Nanobody substitutions at the surface of HPr

Target, the bacterial phosphocarrier protein HPr: MQQKKAKKAKGSFKVKNEKGLHTRPSTELVKCSSTFNSRIHLYYRNYTVNAKSLLGILMLAAGRGAKIRIEAIGEDAMAAIDSILDLANNKFNIKY

Starting nanobody (VHH): QLQLQESGPGLVKPSETLSLTCTVSGGSVSSRGSEAGWIRQPPGKGLEWIGDIGPSGKTYYNPSLENRVTISVDTSKNQFSLKLSSVTAADTAVYYCARAHLDRWTGDHSLVRGQGTLVTVSS

The two are predicted to dock like this:
């Protein structure tokens, strides 16, 4: 296993989905986050959850317009942030 | 069909370790695409994610608790557990075990939660 200098990347997005970050968008977020090696956390209000945990993301109960901050630490941290922000901008592939 | 039941002491003294067990019935505690974990609701506050463990044994913990929390699975008993060390009154809450499942093939997903158990930290 290679030891590499940890990269850190941050971002934020507002939830565009009319029903908020309910089960379907949360599932898409987990699927995306899980393709990266970085440790990824989401922050909403005073809560912190791991972006690779479906249970964690669902507990945010984030509604439309919620501002979610993201932090990724690892060798692919920037790619992780970019992909998650792109996914969120596309309403987590949810048409409604 | 899948059911979760919390068990453990309802009263814990400050500085001791809170220890809870969740028994899974109607399904396996570990299956592909699933997570088993713990959440809590302190009095008058919203739900707080504590952590979870996946089928590979990989754990994810809330950073605010991670130095005090351990989640583990006993597949032979079909149970998973929470240990939270060095408790204070701030750890008083209703504790729920939960299991989330994502079927990557169909996109189906589920969340099953126990009924919850109140744990009070008090002298």
């Amino acid at each position: 296993m290679q030891q590499k200098k940890a990269k850190k990347a941050k971002g934020s997005f507002k939830v565009k989905n009319e029903k908020g970050l309910h089960t379907r968008p949360s599932t898409e977020l987990v699927k995306c986050s899980s393709t990266f090696n970085s440790r990824i956390h989401l922050y909403y209000r005073n809560y912190t959850v791991n972006a690779k945990s479906l249970l964690g993301i669902l507990m945010l109960a984030a509604g439309r317009g919620a501002k979610i901050r993201i932090e990724a630490i690892g060798e692919d941290a920037m790619a992780a942030i970019d992909s998650i922000l792109d996914l969120a901008n596309n309403k987590f592939n949810i048409k409604y | 069909q899948l059911q979760l039941q919390e068990s453990g002491p309802g009263l814990v003294k400050p500085s001791e370790t809170l220890s809870l067990t969740c028994t899974v019935s109607g399904g396996s505690v570990s299956s592909r695409g699933s997570e088993a974990g713990w959440i809590r609701q302190p009095p008058g506050k919203g739900l707080e994610w504590i952590g979870d463990i996946g089928p590979s044994g990989k754990t994810y913990y809330n950073p605010s608790l991670e130095n005090r929390v351990t989640i583990s699975v006993d597949t032979s008993k079909n149970q998973f557990s929470l240990k939270l060390s060095s408790v204070t009154a701030a750890d008083t809450a209703v504790y729920y075990c939960a299991r989330a499942h994502l079927d990557r093939w169909t996109g189906d997903h589920s969340l099953v939660r126990g009924q919850g158990t109140l744990v009070t930290v008090s002298s």

The site on HPr includes a helical hydrophobic patch of Leu54, Leu55, Gly56 and Met59, preceded by a loop carrying Lys52 and Ser53. Strands contribute Arg39, His41 and Tyr47 through Asn50, and another helical stretch runs from Thr23 to Lys31. Numbering is sequential along each chain and follows no antibody scheme.

In the starting nanobody, framework residues Ile39, Leu47 and Trp49 cover the hydrophobic patch, and Glu66 forms a salt bridge with target Arg39. CDR1 and CDR2 meet the region around target Ser53, while CDR3 reaches both helical stretches. All structures and binding effects here are computed and would need experiments to confirm them.

The first variant, R32S/A100N, is predicted to impair binding. Arg32 in CDR1 has no stable contact with HPr, whereas Ala100 in CDR3 rests against target Leu54. After the substitutions, the nanobody cannot be placed reliably. A polar amide may suit the leucine surface poorly, but the two effects cannot be separated.

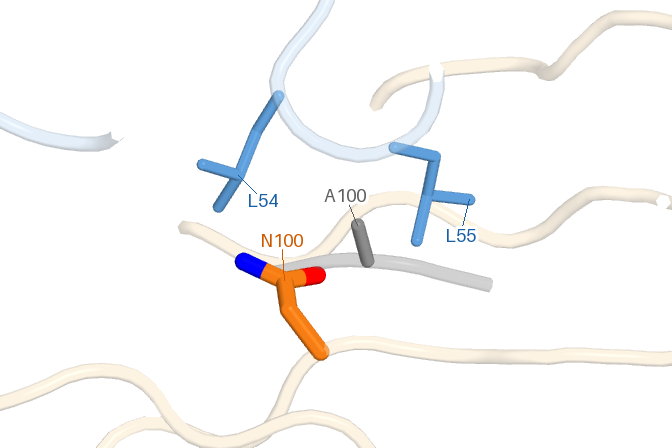
A100N beside target Leu54 and Leu55, with the old side chain in gray, the new one in orange and target residues in blue. Only one of the repeated predictions is pictured each time, with dashes for its possible hydrogen bonds; some don't hold up in repeat predictions, and the text doesn't count them.

Y61F, in CDR2, comes out ahead of the starting design in the prediction and becomes the best design so far. The tyrosine only grazes target His41, and phenylalanine, which lacks the hydroxyl, has no persistent contact. The contacts do not explain the gain.

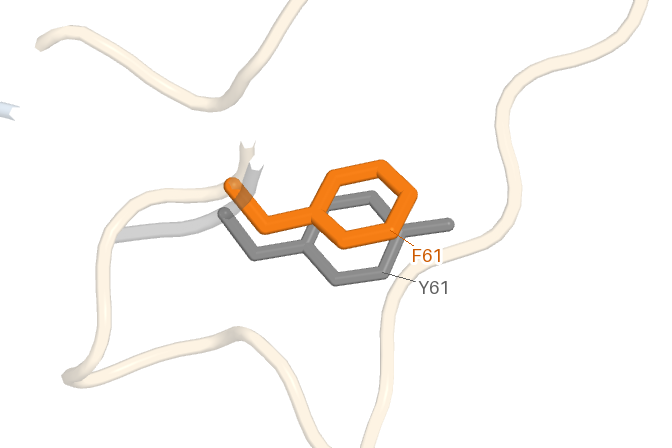
Y61F, with no target residue near enough to draw.

Y60N, made on this new background, is predicted to impair binding severely. Tyr60 in CDR2 lies against target Asn50, Lys52 and Ser53, and with asparagine no dependable bound arrangement emerges. The short amide probably cannot replace the broad surface that the ring offers these residues.

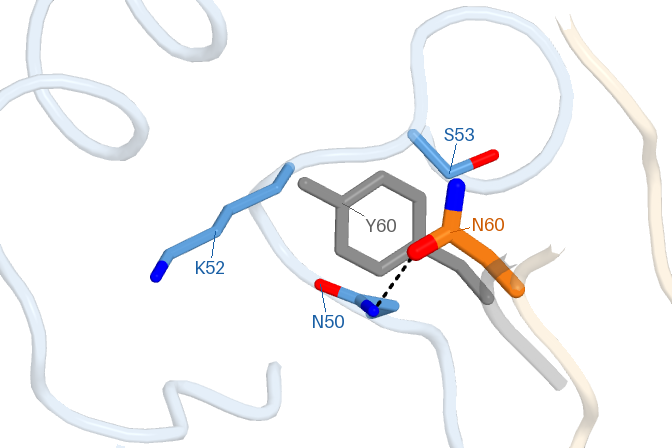
Y60N with target Asn50, Lys52 and Ser53.

D52V also falls far behind in the prediction. Asp52 in CDR2 hydrogen-bonds to target Ser53 and touches Leu55, while the valine variant has no convincing position on HPr. Valine is compatible with leucine, but its side chain cannot accept a hydrogen bond, so leaving the serine without this partner is a likely cost.

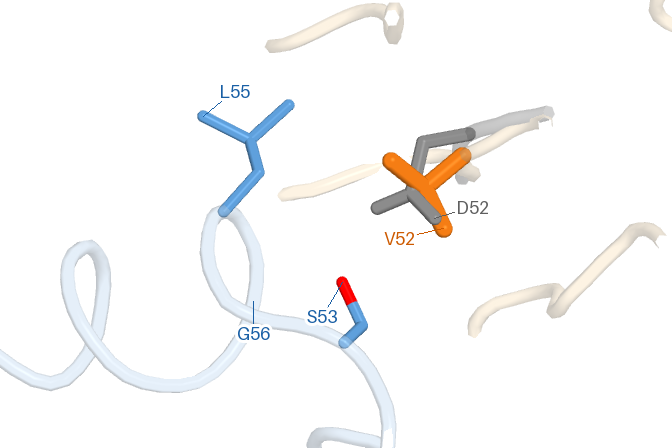
D52V laid onto the earlier design's pose, near target Ser53, Leu55 and Gly56.

The CDR1 substitution E35D is predicted to impair binding. Glu35 sits against target Ser53 and Leu54 and hydrogen-bonds to the backbone of Leu54 and Leu55. Aspartate merely brushes the two leucines. It keeps the charge but is one methylene shorter, which suggests that the carboxylate needs glutamate's reach to meet the backbone amides.

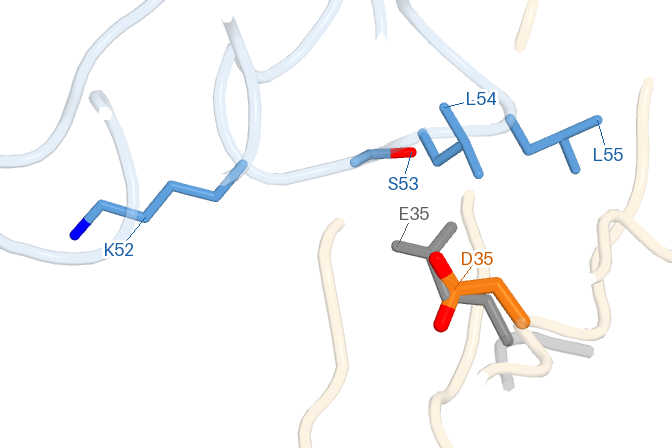
E35D next to target Lys52, Ser53, Leu54 and Leu55.

With G37Y, the nanobody comes out far behind in the prediction. Gly37 in CDR1 lies just within reach of target Leu55, and tyrosine leaves the complex without a reliable structure. Glycine has no side chain, so the added ring probably takes space needed by the target helix or by neighboring nanobody residues.

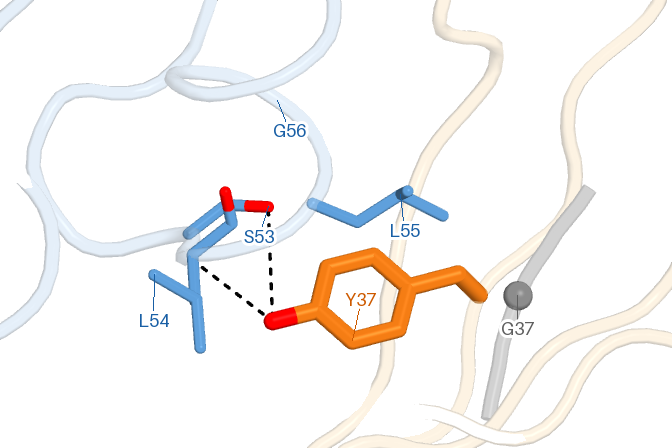
G37Y and target Ser53, Leu54, Leu55 and Gly56.

Y60V is predicted to impair binding greatly. The tyrosine's contacts with target Asn50, Lys52 and Ser53 give way to an uncertain placement of the whole nanobody. Hydrophobic character alone seems insufficient, since valine is short and branched where tyrosine is long and flat.

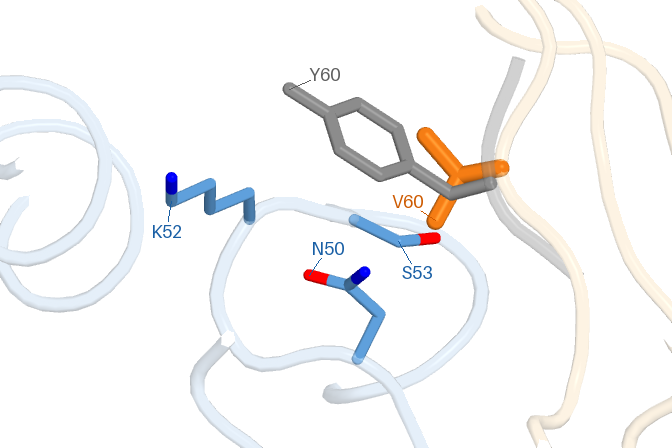
Y60V facing target Asn50, Lys52 and Ser53.

The prediction puts A100F far behind the best design so far. Alanine's methyl group fits against target Leu54, but with phenylalanine the binding geometry is unresolved. Aromatic rings often pair well with leucine, so the likely problem is lack of room.

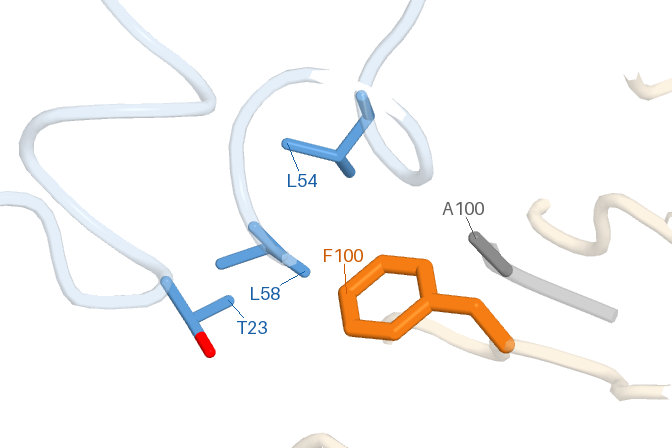
A100F among target Thr23, Leu54 and Leu58.

G54N/W105R is predicted to improve binding, and both substitutions are carried forward with Y61F. Neither nanobody position, 54 in CDR2 or 105 in CDR3, holds a lasting contact with HPr before or after. The interface offers no direct explanation, and neither substitution can take the credit alone.

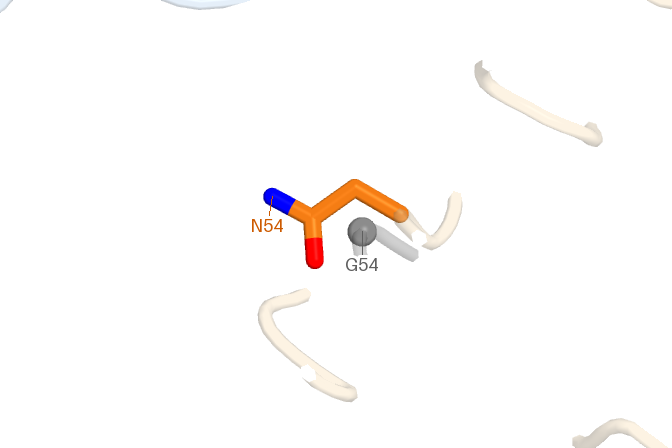
G54N in the nanobody, with no target residue close enough to show.

R104S leaves predicted binding about the same and is not kept. Neither arginine nor serine at this CDR3 position engages HPr consistently, which fits the indifference to losing a long, positively charged side chain.

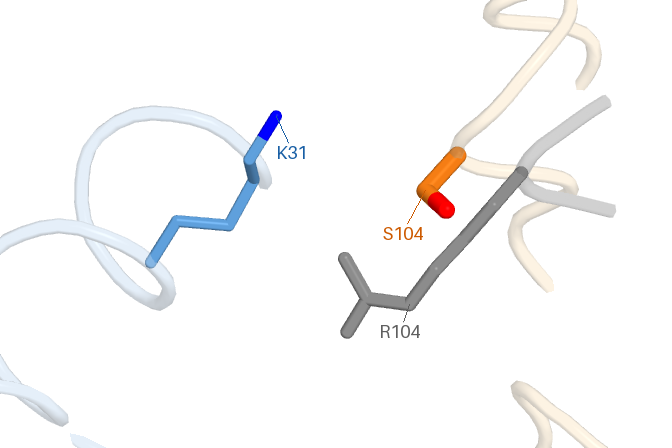
R104S with target Lys31.

Y60Q comes out far behind in the prediction. Tyrosine still lines target Asn50, Lys52 and Ser53 in the best design so far, whereas glutamine gives no trustworthy complex. Although longer than asparagine, this flexible amide apparently cannot stand in for a rigid ring either.

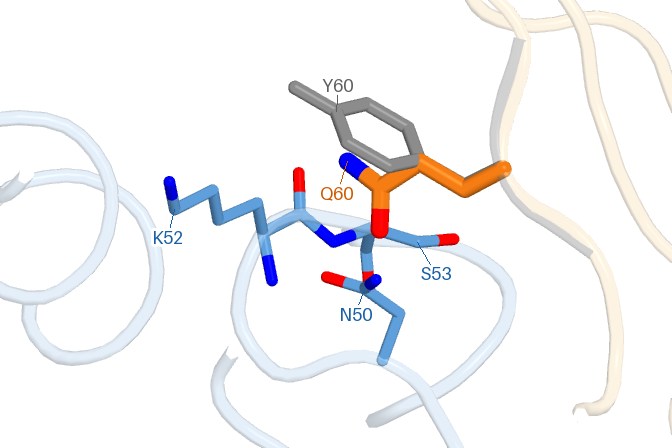
Y60Q overlaid on the earlier design's pose, beside target Asn50, Lys52 and Ser53.

A36W, in CDR1, is predicted to improve binding and joins the best design so far. Neither alanine nor tryptophan makes a stable contact with HPr. The larger side chain might alter packing within the nanobody and support neighboring Glu35, but the contacts cannot establish this.

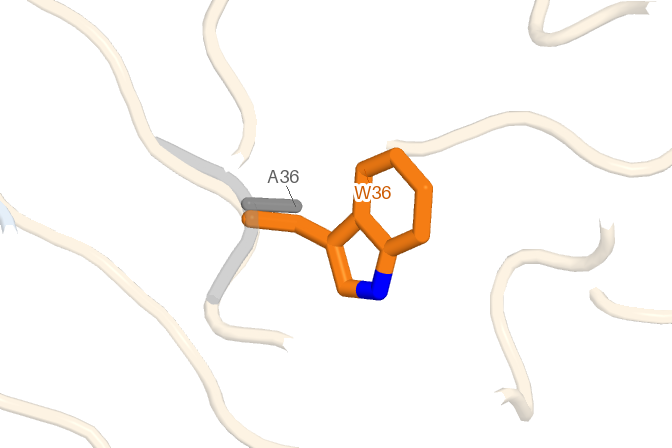
A36W, with no target residue within drawing distance.

For Y60E, the prediction is a large impairment of binding. The ring that meets target Asn50, Lys52 and Ser53 is gone, and no reliable binding mode remains. Glutamate could in principle pair with the lysine, but that opportunity does not appear to compensate for the lost aromatic surface.

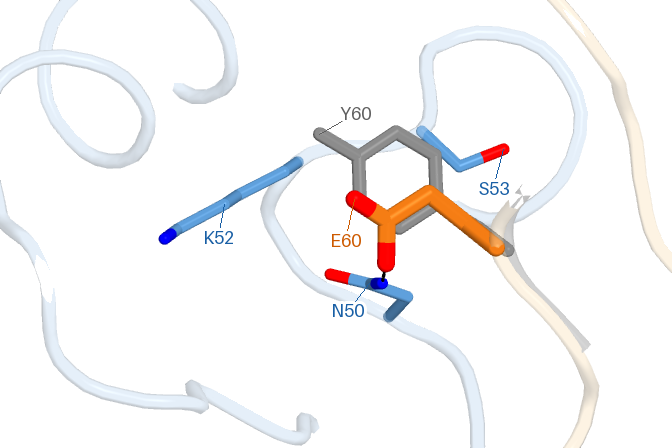
Y60E near target Asn50, Lys52 and Ser53.

A100W lands far behind in the prediction. Ala100 now touches both Leu54 and Leu55 of the target, and the tryptophan variant cannot be positioned with confidence. Together with the phenylalanine result, this points to a tight space suited to a small side chain.

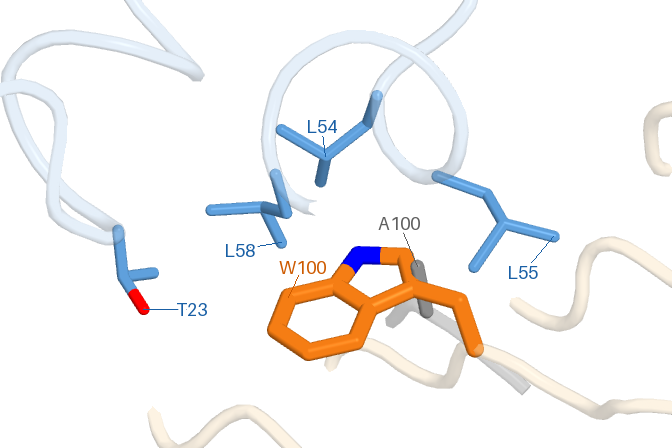
A100W with target Thr23, Leu54, Leu55 and Leu58.

Y60Q/H109Y is predicted to impair binding sharply. Here Gln60 keeps the tyrosine's neighbors, target Asn50, Lys52 and Ser53. In CDR3, His109 hydrogen-bonds to target Thr23 and lies against Thr23 and Arg24, while Tyr109 loses that bond and contacts Thr23, Leu54 and Leu58. Elsewhere, nanobody Glu35 loses its packing against target Ser53 and Leu54, as does Asp52 against target Leu55. Touching the same residues from position 60 thus does not guarantee an intact interface. Y60Q already fares badly alone, so the share due to H109Y is unclear.

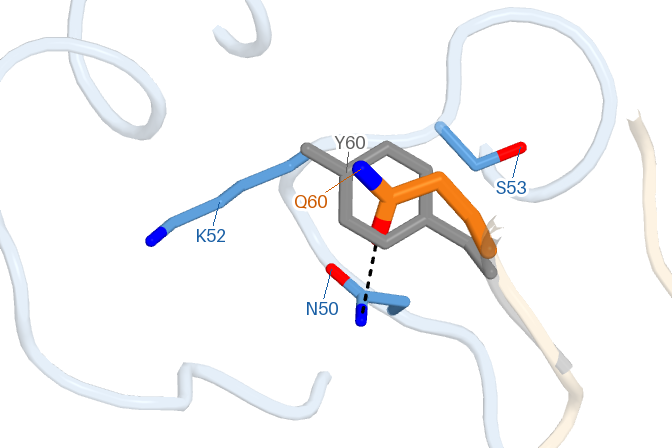
Y60Q alongside target Asn50, Lys52 and Ser53.

H109A comes out ahead in the prediction and is carried forward. Alanine gives up histidine's hydrogen bond to target Thr23 and its contact with Arg24, and only skims Thr23, Thr27 and Leu54. Its CDR3 neighbors gain, however: Thr106 and Gly107 form backbone hydrogen bonds to target Arg24 and Thr27, respectively, and Asp108 makes a salt bridge with target Arg24. The smaller side chain plausibly lets the loop settle against the helix, outweighing the lost bond.

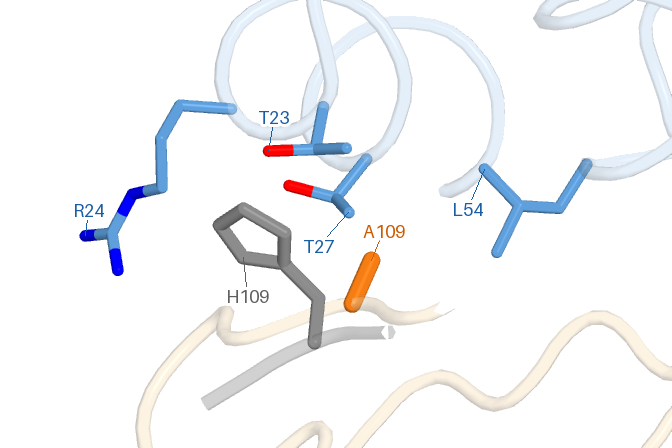
H109A amid target Thr23, Arg24, Thr27 and Leu54.

Y60D/A109L is predicted to impair binding heavily. It replaces the ring against target Asn50, Lys52 and Ser53 with a short acid and adds bulk where alanine lightly meets target Thr23, Thr27 and Leu54. The resulting complex is too uncertain to interpret. Losing Tyr60 could account for the outcome, although leucine may also crowd CDR3.

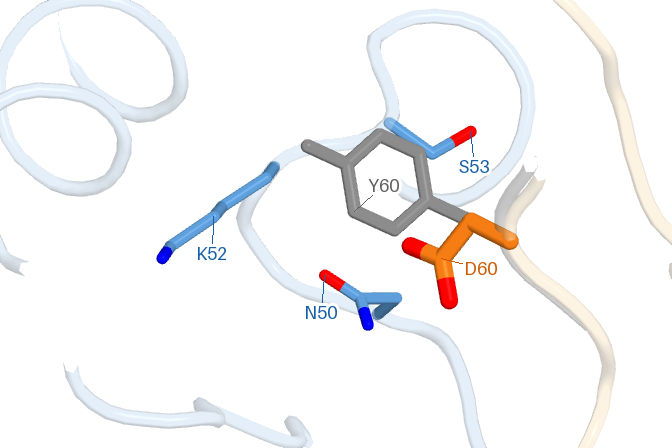
Y60D placed on the earlier design's pose, with target Asn50, Lys52 and Ser53.

G107N comes out about level in the prediction and is not adopted. Glycine's backbone hydrogen bond to target Thr27 is lost, while asparagine rests against Thr27 and hydrogen-bonds to target Glu28 and Lys31. Nanobody Leu102 gains contact with target Lys31, but framework Gly46 loses its backbone hydrogen bond to target Tyr47. The gains and losses appear to cancel.

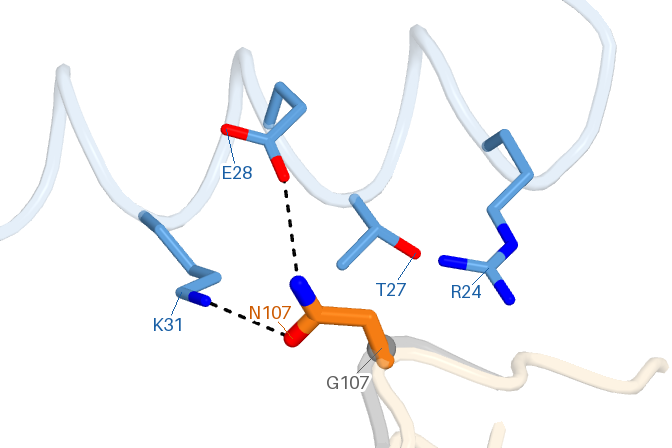
G107N beside target Arg24, Thr27, Glu28 and Lys31.

The best design overall carries A36W/G54N/Y61F/W105R/H109A. It comes out far ahead of the starting nanobody in the prediction, with a confidently modelled interface.

Final nanobody: QLQLQESGPGLVKPSETLSLTCTVSGGSVSSRGSEWGWIRQPPGKGLEWIGDINPSGKTYFNPSLENRVTISVDTSKNQFSLKLSSVTAADTAVYYCARAHLDRRTGDASLVRGQGTLVTVSS

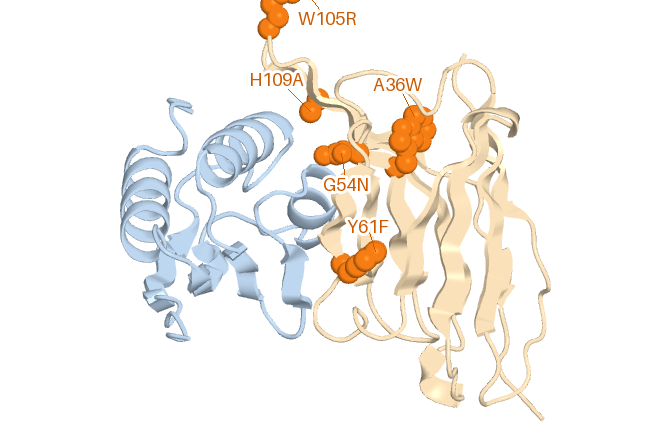
The whole final complex, with HPr in pale blue, the nanobody in pale orange and side chains that differ from the start as orange spheres.

The predictions favor a binder that fits closely around target Ser53, Leu54 and Leu55. That means glutamate at nanobody position 35 to reach the helix backbone, aspartate at 52 to accept a hydrogen bond from the serine, and tyrosine at 60 to span target Asn50, Lys52 and Ser53. The framework adds hydrophobic cover through Ile39 and Trp49 and a salt bridge from Glu66 to target Arg39, although no variant tests these. In CDR3, alanine is favored at 100, against the target leucines, and at 109, where it appears to let residues 106 to 108 engage target Arg24 and Thr27. Trp36, Phe61 and the Asn54/Arg105 pair are also favored in the nanobody, for reasons the contacts do not reveal.

The predictions argue against large rings at 37 or 100, a shorter acid at 35, valine at 52, and replacing Tyr60 with an amide, an acid or a small branched side chain.